A methionine on a β-strand marked this site on an amine oxidase domain-containing protein from Hyphomonadaceae. Near it lay accessible backbone groups and a patch rich in alanine, and a 73-residue helical minibinder sat across them.

Target sequence: MTERIAIIGAGLAGLSAARALTAAGHTPVVFEKSRGLGGRLATRRTEFGPIDHGAPGIPENVAIDGEAWPGADASMRQTGLPGVSALARKLSDGLEIRTQVEVQPLMRAGAAWALTDQAGASLGVFDRVLVTAPPVQAAALTAADAGLAAEVETAEMSPLWTLLLAFADPTGLEQEVLPLEGALSKAIPMLAKPGQTGLERWTVHASEAWSEANLELKKDDAAQALFDAFREQADVPGEPDYLAAHRWRYARVRTPLGRPFVANAEASLIAGGDWALGDLASHAIESGKAMAAHVLDAAG

Starting binder: NEKIEALLKELLEYYKKFIYAVKILIKIIKTGDSEHSSELAESMINIMEYYIRKMEKTIKKIEEAIKEEIKKQ

Backbone model:
Amino acid sequence: MTERIAIIGAGLAGLSAARALTAAGHTPVVFEKSRGLGGRLATRRTEFGPIDHGAPGIPENVAIDGEAWPGADASMRQTGLPGVSALARKLSDGLEIRTQVEVQPLMRAGAAWALTDQAGASLGVFDRVLVTAPPVQAAALTAADAGLAAEVETAEMSPLWTLLLAFADPTGLEQEVLPLEGALSKAIPMLAKPGQTGLERWTVHASEAWSEANLELKKDDAAQALFDAFREQADVPGEPDYLAAHRWRYARVRTPLGRPFVANAEASLIAGGDWALGDLASHAIESGKAMAAHVLDAAG
Amino acid sequence: NEKIEALLKELLEYYKKFIYAVKILIKIIKTGDSEHSSELAESMINIMEYYIRKMEKTIKKIEEAIKEEIKKQ
């Protein structure tokens, strides 16, 4: 019988690990607590059109075959249409993914691990579990192995507030990525994506410092504050027809793990993700592939 | 203060998770007939200890946030 493998998290690291294991003849099950895939490559659907409310793209050197975006900055040379979440869907083809399943802290069952969902119902017993959630969540999930959980806790993330805007009438602003300063870092127009159509829509990133200082603001207050800053810096005329903010508590990597993953001695429990190596989509993919390779070496 | 309120909510969430872990441990002890009962119990104890540490850290953050708030007044 082939080993039963679970992967917790459907971000780039988890999907990349699942693809590598599937290509090697395994059938891993990916569990994702949210409705969607891709983690921070997220798209919010609005009545005004889709708005990429996390990272609107990824670097050119990531081998994901996304839509080219040559006019964007180096971090966004590839994207997805109609939203960046399309990149995650490309990676998910042929994978067994169960969304809206919040896996609870793992329990050891002999050489294997017992998984339960948010209601306490069994999800099964798995010979190997790859945990790709952010460090705080990964440490909780792996807490039955205190040593491994402690290693995971050495990684640190920093937050990001993002502002989502739509305008029924064009503002006249140049539809290009705008570097910003102070409370903000940049503004990203959805219409600057090649092939994007529809109403004018923007994603504005707060600075790291502003995001940390204001992490616990209510979303409506953050939205208003970020819009006031954006209006002042870019001379935005009028009011938006859609105004919202999104809080990413674990957006950027402040202190990486410093290696592609951590694992227990028998390679039955492995933790990694973009936070293991650094701040780029390529780091998430590298971690995911390294975790899969580690499993394949141990299995065989 | 929004920071203090968020920390108190975080503390409450860790407490709920700790209590859930205790309930699972009680169930494991009562059934006691699983092939892996001892390992499941050990897992739950480690999980409980993890949440105790998180609660302690959060309480320290709350103390610091309260001291900062009083200092501003």
């Amino acid at each position: 019988m082939t080993e039963r493998i679970a992967i917790i998290g459907a971000g780039l690291a988890g999907l990349s690990a699942a693809r590598a294991l599937t290509a090697a003849g395994h059938t891993p099950v990916v569990f994702e607590k949210s409705r969607g895939l891709g983690g921070r490559l997220a798209t919010r659907r609005t009545e005004f059109g889709p708005i990429d409310h996390g990272a609107p793209g990824i670097p050119e050197n990531v081998a994901i075959d996304g839509e080219a975006w040559p006019g964007a900055d180096a971090s966004m040379r590839q994207t997805g249409l109609p939203g960046v979440s399309a990149l995650a869907r490309k990676l998910s083809d042929g994978l067994e993914i169960r969304t809206q399943v919040e896996v609870q802290p793992l329990m050891r069952a002999g050489a294997a691990w017992a998984l339960t969902d948010q209601a306490g119902a069994s999800l099964g017993v798995f010979d190997r579990v790859l945990v790709t959630a952010p460090p705080v969540q990964a440490a909780a999930l792996t807490a039955a192995d205190a040593g491994l959980a402690a290693e995971v806790e050495t990684a640190e993330m920093s937050p990001l507030w993002t502002l989502l805007l739509a305008f029924a009438d064009p503002t006249g602003l140049e539809q290009e990525v705008l570097p910003l300063e102070g409370a903000l870092s940049k503004a990203i127009p959805m219409l600057a994506k090649p092939g994007q159509t529809g109403l004018e829509r923007w994603t504005v990133h707060a600075s790291e410092a502003w995001s940390e200082a204001n992490l616990e603001l209510k979303k409506d207050d953050a939205a208003q504050a970020l819009f006031d800053a954006f209006r002042e810096q870019a001379d935005v005329p009028g009011e938006p027809d859609y105004l919202a903010a999104h809080r990413w508590r674990y957006a950027r990597v402040r202190t990486p793990l410093g290696r592609p993953f951590v694992a227990n001695a028998e390679a039955s429990l492995i933790a990694g993700g973009d936070w293991a190596l650094g701040d780029l989509a390529s780091h998430a993919i590298e971690s995911g592939k390294a975790m899969a390779a580690h499993v394949l070496d141990a299995a065989g | 203060n929004e920071k203090i309120e968020a920390l108190l909510k975080e503390l409450l969430e860790y407490y709920k998770k700790f209590i859930y872990a205790v309930k699972i441990l009680i169930k494991i002890i009562k059934t006691g007939d699983s092939e892996h009962s001892s390992e499941l119990a050990e897992s739950m104890i480690n999980i409980m200890e993890y949440y105790i540490r998180k609660m302690e850290k959060t309480i320290k953050k709350i103390e610091e946030a309260i001291k900062e708030e009083i200092k501003k007044q």

All structures and effects described here came from computational prediction, not from measurement. Every mutation was made in the binder, and every residue numbered above 100 belongs to the target.

The starting design, which served as the first lead, bound mainly through its second helix in the model. Its Leu40, Ser43 and Met44 gathered around target Met107, while Ile47 and Tyr50 reached the alanine patch.

## Variant 1: positions 43 and 50

With Ser43 to Asp and Tyr50 to Phe, the binder was expected to bind far less tightly. Ser43 had rested against target Met107 and hydrogen-bonded to the Arg108 backbone, while Tyr50 had covered Ala139, Ala140 and Ala143. The variant could not be placed reliably, so its contacts were unknown. Burying a charged carboxylate in place of a small hydroxyl may have been costly, but this pair alone could not assign blame.

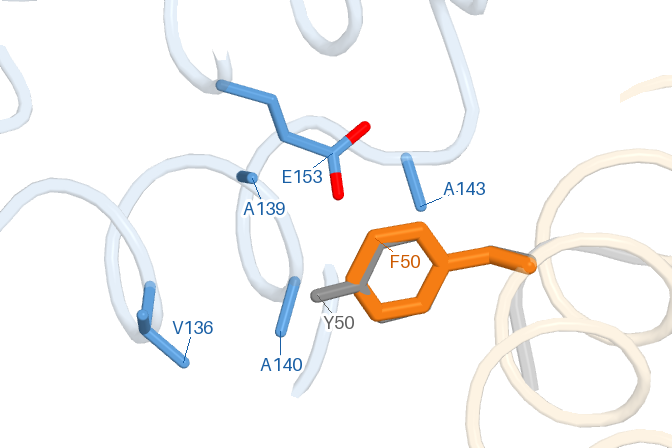
Tyr50 to Phe near target Ala139, Ala140 and Ala143, with the old side chain gray, the new one orange and target residues blue. These views use one predicted model apiece and draw its polar contacts as dashes; the text counts only contacts that most of the models share.

## Variant 2: positions 24 and 43

Under the Ile24 to Met and Ser43 to Leu variant, interaction with the target was predicted to be strongly disfavoured. No dependable binding arrangement emerged. Ile24, on the first helix, had only grazed target Met107, making position 43 the likelier cause. Leucine needs more room than serine and has no hydroxyl to offer the target's backbone.

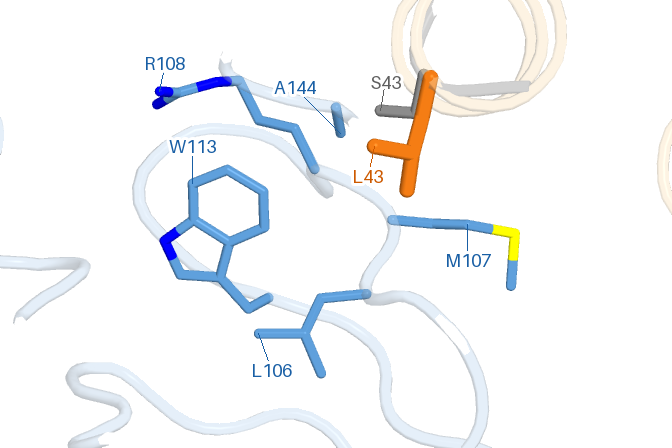
Ser43 to Leu, overlaid on the earlier design's pose, near target Met107 and Arg108.

## Variant 3: positions 3 and 43

Predicted binding under Lys3 to His and Ser43 to Ile was severely impaired. Again the binder's placement was uncertain. Lys3, on the first helix, had made no lasting target contact, so suspicion fell on isoleucine, whose branch close to the main chain would suit a confined space poorly. The starting design remained the current lead.

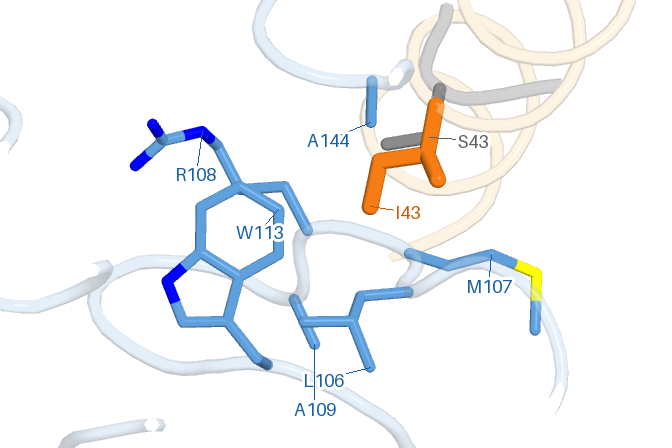
Ser43 to Ile, overlaid on the earlier design's pose, near target Met107, Arg108 and Trp113.

## Variant 4: positions 44 and 50

With Met44 to Asn and Tyr50 to Phe, the binder was expected to bind more tightly. Asn44 only brushed target Met107, where methionine had packed, and binder His36 stopped packing against Gly110. Phe50 covered the same alanines as tyrosine. Their methyl groups plausibly suited a ring without a hydroxyl, though the contacts did not clearly explain the gain.

Because Phe50 was acceptable here, Asp43 looked the likelier culprit in variant 1. Both new mutations entered the current lead.

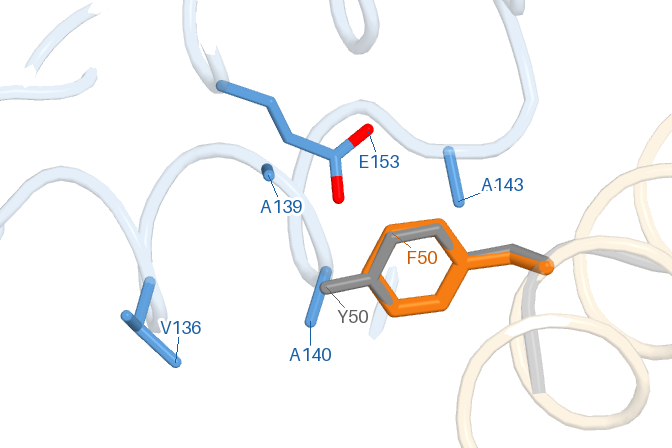
Tyr50 to Phe beside target Val136, Ala139, Ala140 and Ala143.

## Variant 5: positions 36, 40 and 44

Under His36 to Ile, Leu40 to Asp and Asn44 to Phe, the modelled interaction was disfavoured. His36, in the binder's loop, had touched target Ala109 and hydrogen-bonded to the Gly110 backbone, but isoleucine did neither. Asp40 exchanged leucine's packing on Met107 for a hydrogen bond to the Gly110 backbone, while Phe44 settled against Met107.

Binder Asn46, Ile47 and Tyr51 gained packing, but Glu39 and Ser43 lost their hydrogen bonds to the target's backbone, and Ser43 left Met107. The new contacts apparently did not repay those losses, and the lead was unchanged.

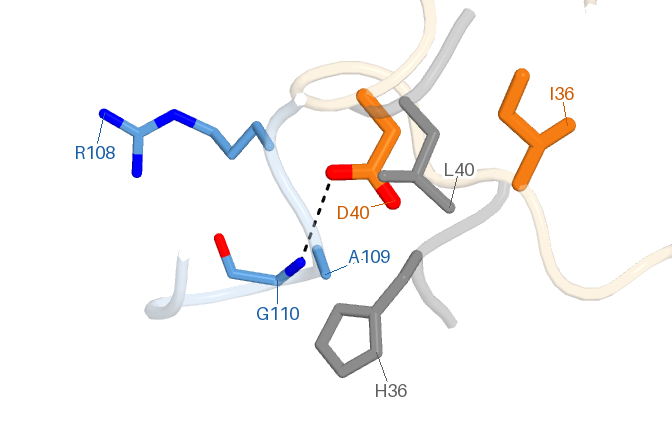
Leu40 to Asp and His36 to Ile near target Arg108, Ala109 and Gly110, with the old binder overlaid on the new pose.

## Variant 6: positions 2, 36 and 40

Computed binding under Glu2 to Lys, His36 to Ser and Leu40 to Trp was impaired. Lys2 lost glutamate's faint contact around target Glu216, and Ser36 gave up the hold on Ala109 and Gly110. The large Trp40 kept Met107, reached Ala114 and hydrogen-bonded to the Arg108 backbone. As in variant 5, disengaging position 36 may have outweighed added contacts. None of these mutations was kept.

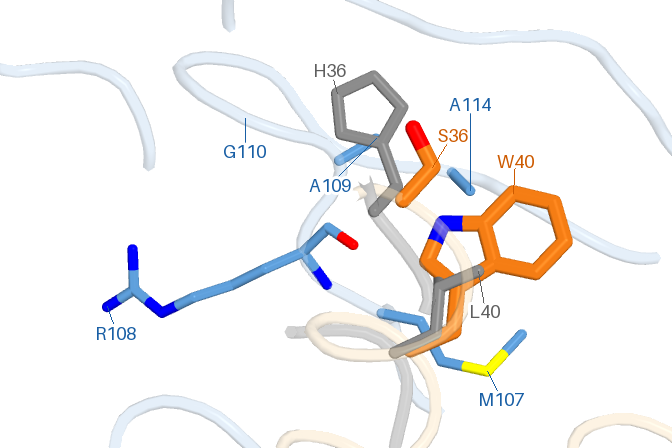
Leu40 to Trp and His36 to Ser near target Met107, Arg108, Gly110 and Ala114.

## Variant 7: positions 36 and 53

With His36 to Tyr and Arg53 to Lys, the binder was expected to bind less tightly. Tyr36 lay against target Ala109 and Gly110 but lacked histidine's hydrogen bond. On the second helix, the shorter Lys53 lost arginine's marginal contact with Glu153. Either change could have mattered, and both were dropped.

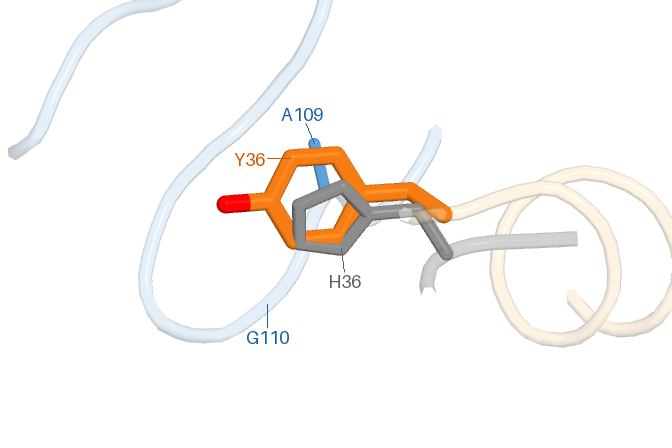
His36 to Tyr beside target Ala109 and Gly110.

## Variant 8: positions 39 and 44

Under Glu39 to Leu and Asn44 to Met, interaction was predicted to be strongly disfavoured. Glu39, early in the second helix, had contacted target Arg108 and Gly110 and hydrogen-bonded to the latter's backbone. Nonpolar leucine kept only the Gly110 packing, and binder His36 slipped off Ala109.

Met44 regained Met107, while binder Lys17 bonded to Gln104 and Ile47 reached Ala144. The missing polar contact at position 39 was therefore a plausible cause. The lead stood.

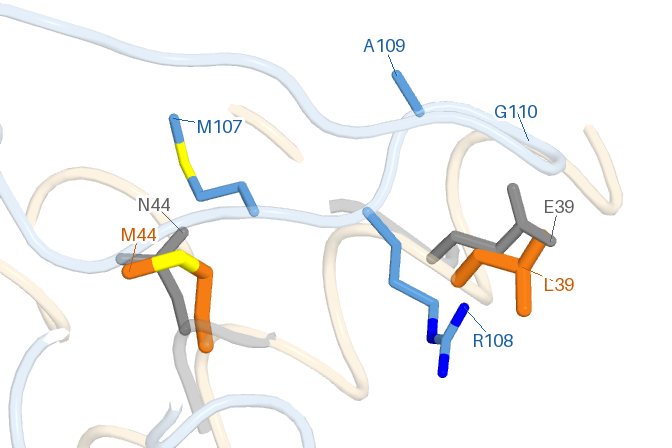
Glu39 to Leu and Asn44 to Met along target Met107 through Gly110.

## Variant 9: positions 6 and 39

Modelled binding under Ala6 to Met and Glu39 to His was greatly impaired. Met6, on the first helix, touched target Glu216 as alanine had. His39 retained packing on Gly110 but lost both the hydrogen bond and the Arg108 contact. This suggested that polarity was insufficient without suitable geometry, and neither mutation was retained.

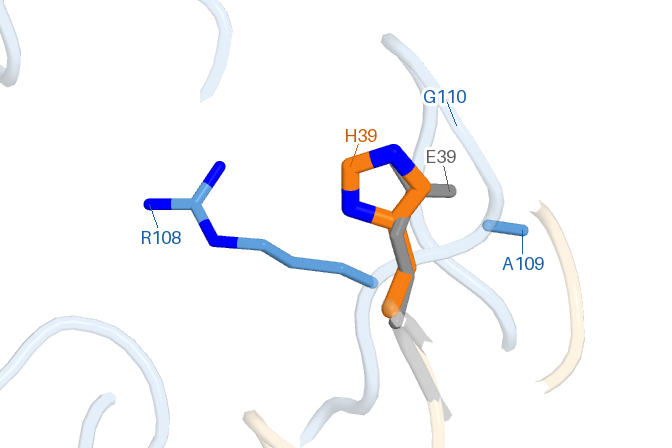
Glu39 to His beside target Arg108, Ala109 and Gly110.

## Variant 10: positions 6, 39 and 50

With Ala6 to Leu, Glu39 to Lys and Phe50 to Trp, the binder was expected to bind much less tightly. The mutations added bulk opposite target Glu216, reversed a charge beside Arg108 and enlarged the ring over the alanine patch. Without a trustworthy model of the complex, no lost contact could be singled out. Variant 4 remained the current lead.

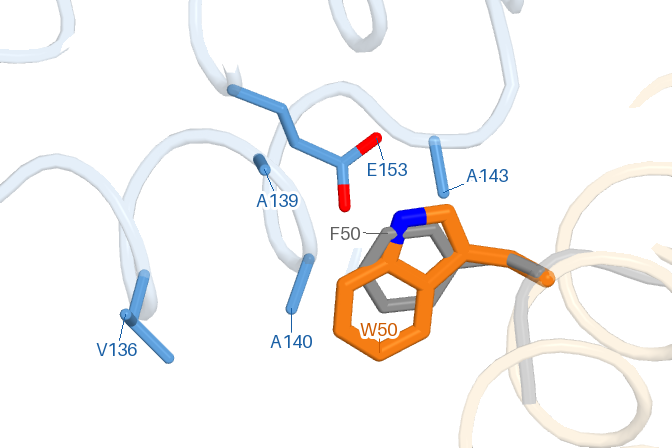
Phe50 to Trp, overlaid on the earlier design's pose, near target Ala139, Ala140 and Ala143.

## Variant 11: positions 39 and 54

Under Glu39 to Ser and Lys54 to His, the predicted interaction was favoured. Ser39 kept the hydrogen bond to the target's Gly110 backbone and added one to that of Arg108. The main chain of binder Leu40 also bonded to the Arg108 backbone, suggesting that the shorter serine allowed a closer approach.

Further along the helix, His54 replaced lysine's salt bridge to Glu153 with a hydrogen bond. The contributions were not separated, and both mutations joined the current lead.

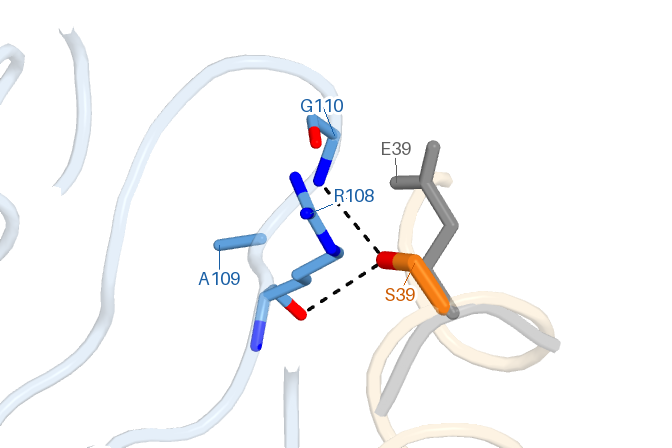
Glu39 to Ser beside target Arg108, Ala109 and Gly110.

## Variant 12: positions 20, 38 and 39

Computed binding under Tyr20 to Lys, Ser38 to Val and Ser39 to Asp was roughly preserved. On the first helix, Lys20 traded a glancing contact with target Gly120 for a hydrogen bond to Gln104. Position 38 had no consistent contact either way. Asp39 still touched Arg108 but hydrogen-bonded only to Gly110, while Leu40 lost its main-chain bond and Ile47 left Ala143. Gains and losses may have cancelled, and the lead did not change.

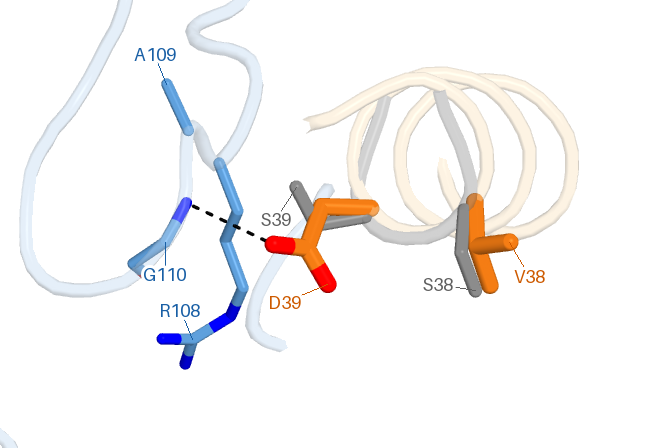
Ser39 to Asp and Ser38 to Val near target Arg108, Ala109 and Gly110.

## Variant 13: positions 43, 51 and 57

With Ser43 to Phe, Tyr51 to Leu and Lys57 to Glu, the binder was expected to bind far less tightly. It had no convincing placement and was set aside. Tyr51 had only skimmed target Pro105 and Ala140, as Lys57 had Glu153. The simplest inference was that a phenyl ring could neither fit serine's space nor replace its hydrogen bond.

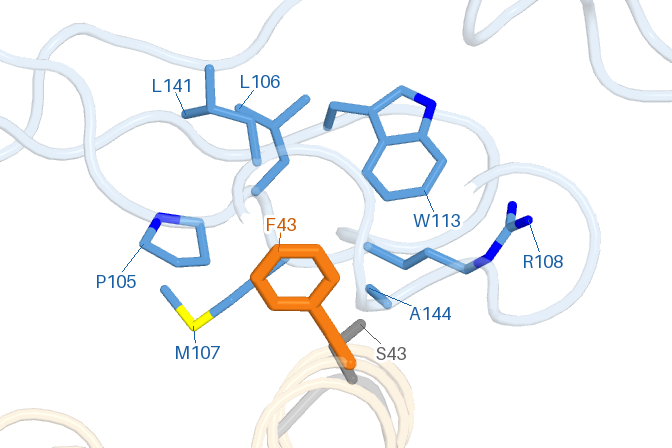
Ser43 to Phe, overlaid on the earlier design's pose, near target Leu106, Met107 and Arg108.

## Variant 14: positions 2, 20 and 36

Under Glu2 to Leu, Tyr20 to Lys and His36 to Phe, the modelled interaction was favoured. Leu2 removed a negative charge near target Asp221 and lightly touched Glu216, while Lys20 again bonded to Gln104. Phe36 kept the packing on Ala109 and Gly110 without histidine's hydrogen bond, so that bond appeared dispensable.

Reduced repulsion, the added polar contact and a more hydrophobic ring could each have helped. All three mutations entered the current lead.

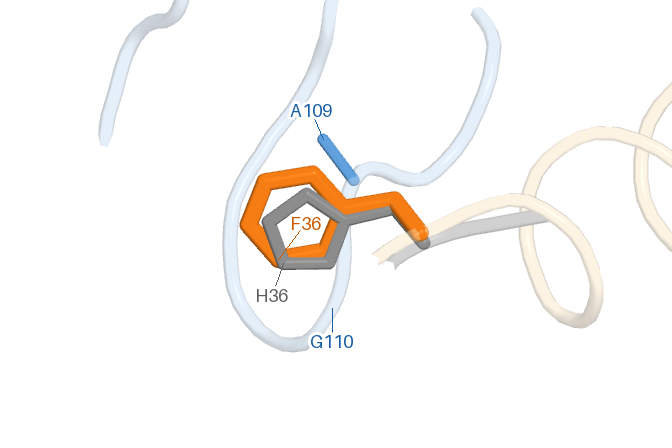
His36 to Phe beside target Ala109 and Gly110.

## Variant 15: positions 39, 46 and 47

Predicted binding under Ser39 to Thr, Asn46 to Gln and Ile47 to Tyr was severely impaired. Thr39 preserved serine's hydrogen bonds, but the longer Gln46 touched target Ala144 without asparagine's bond to its backbone. Tyr47 spread beyond Pro105 and Ala143 to Leu106, Met107, Leu141 and Ala144, hydrogen-bonding to both leucines' backbones.

Meanwhile, the Lys20 bond to Gln104 and the Leu40 main-chain bond to Arg108 disappeared. The added bulk may have disturbed the overall fit, and the variant was not kept.

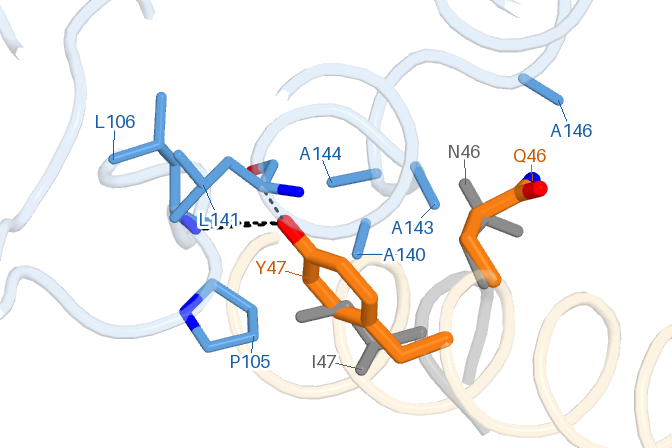
Ile47 to Tyr and Asn46 to Gln near target Pro105, Leu106, Leu141 and Ala144.

## The resulting design and its target

Variant 14 was the best design overall, with far better predicted binding than the start. It carried Glu2 to Leu, Tyr20 to Lys, His36 to Phe, Glu39 to Ser, Met44 to Asn, Tyr50 to Phe and Lys54 to His, and its interface was modelled with confidence.

Final binder: NLKIEALLKELLEYYKKFIKAVKILIKIIKTGDSEFSSSLAESNINIMEFYIRHMEKTIKKIEEAIKEEIKKQ

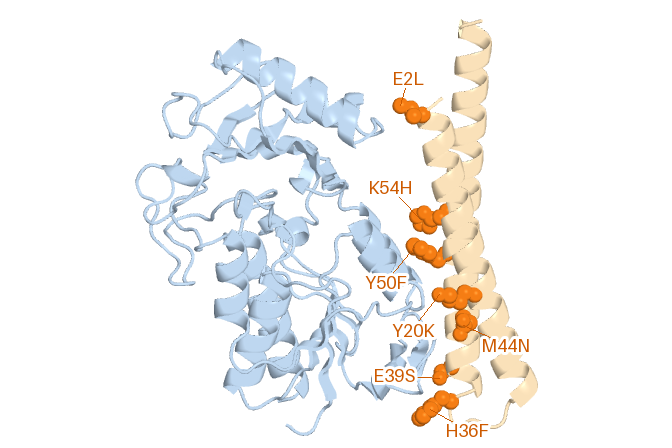
The final complex, with the target pale blue, the binder pale orange and side chains that differ from the start as orange spheres.

The predictions favoured a helix that met the target's backbone at Arg108 and Gly110 with small hydrogen-bonding side chains. Serine suited binder positions 39 and 43, although 39 also tolerated an acidic residue. Around them, the preferred design set hydrophobic Leu40 on Met107, Phe36 on Ala109 and Gly110, and Ile47 and Phe50 across Pro105 and the alanine patch. Polar Lys20, Asn46 and His54 bonded to Gln104, the Ala144 backbone and Glu153 respectively, and position 2 was uncharged.

Because mutations came in groups, these preferences remained inferences. The predictions argued most consistently against anything larger than serine at 43, and against side chains at 39 that failed to hydrogen-bond to the target's backbone. They also discouraged disengaging position 36, or adding bulk that gained packing at the expense of existing hydrogen bonds.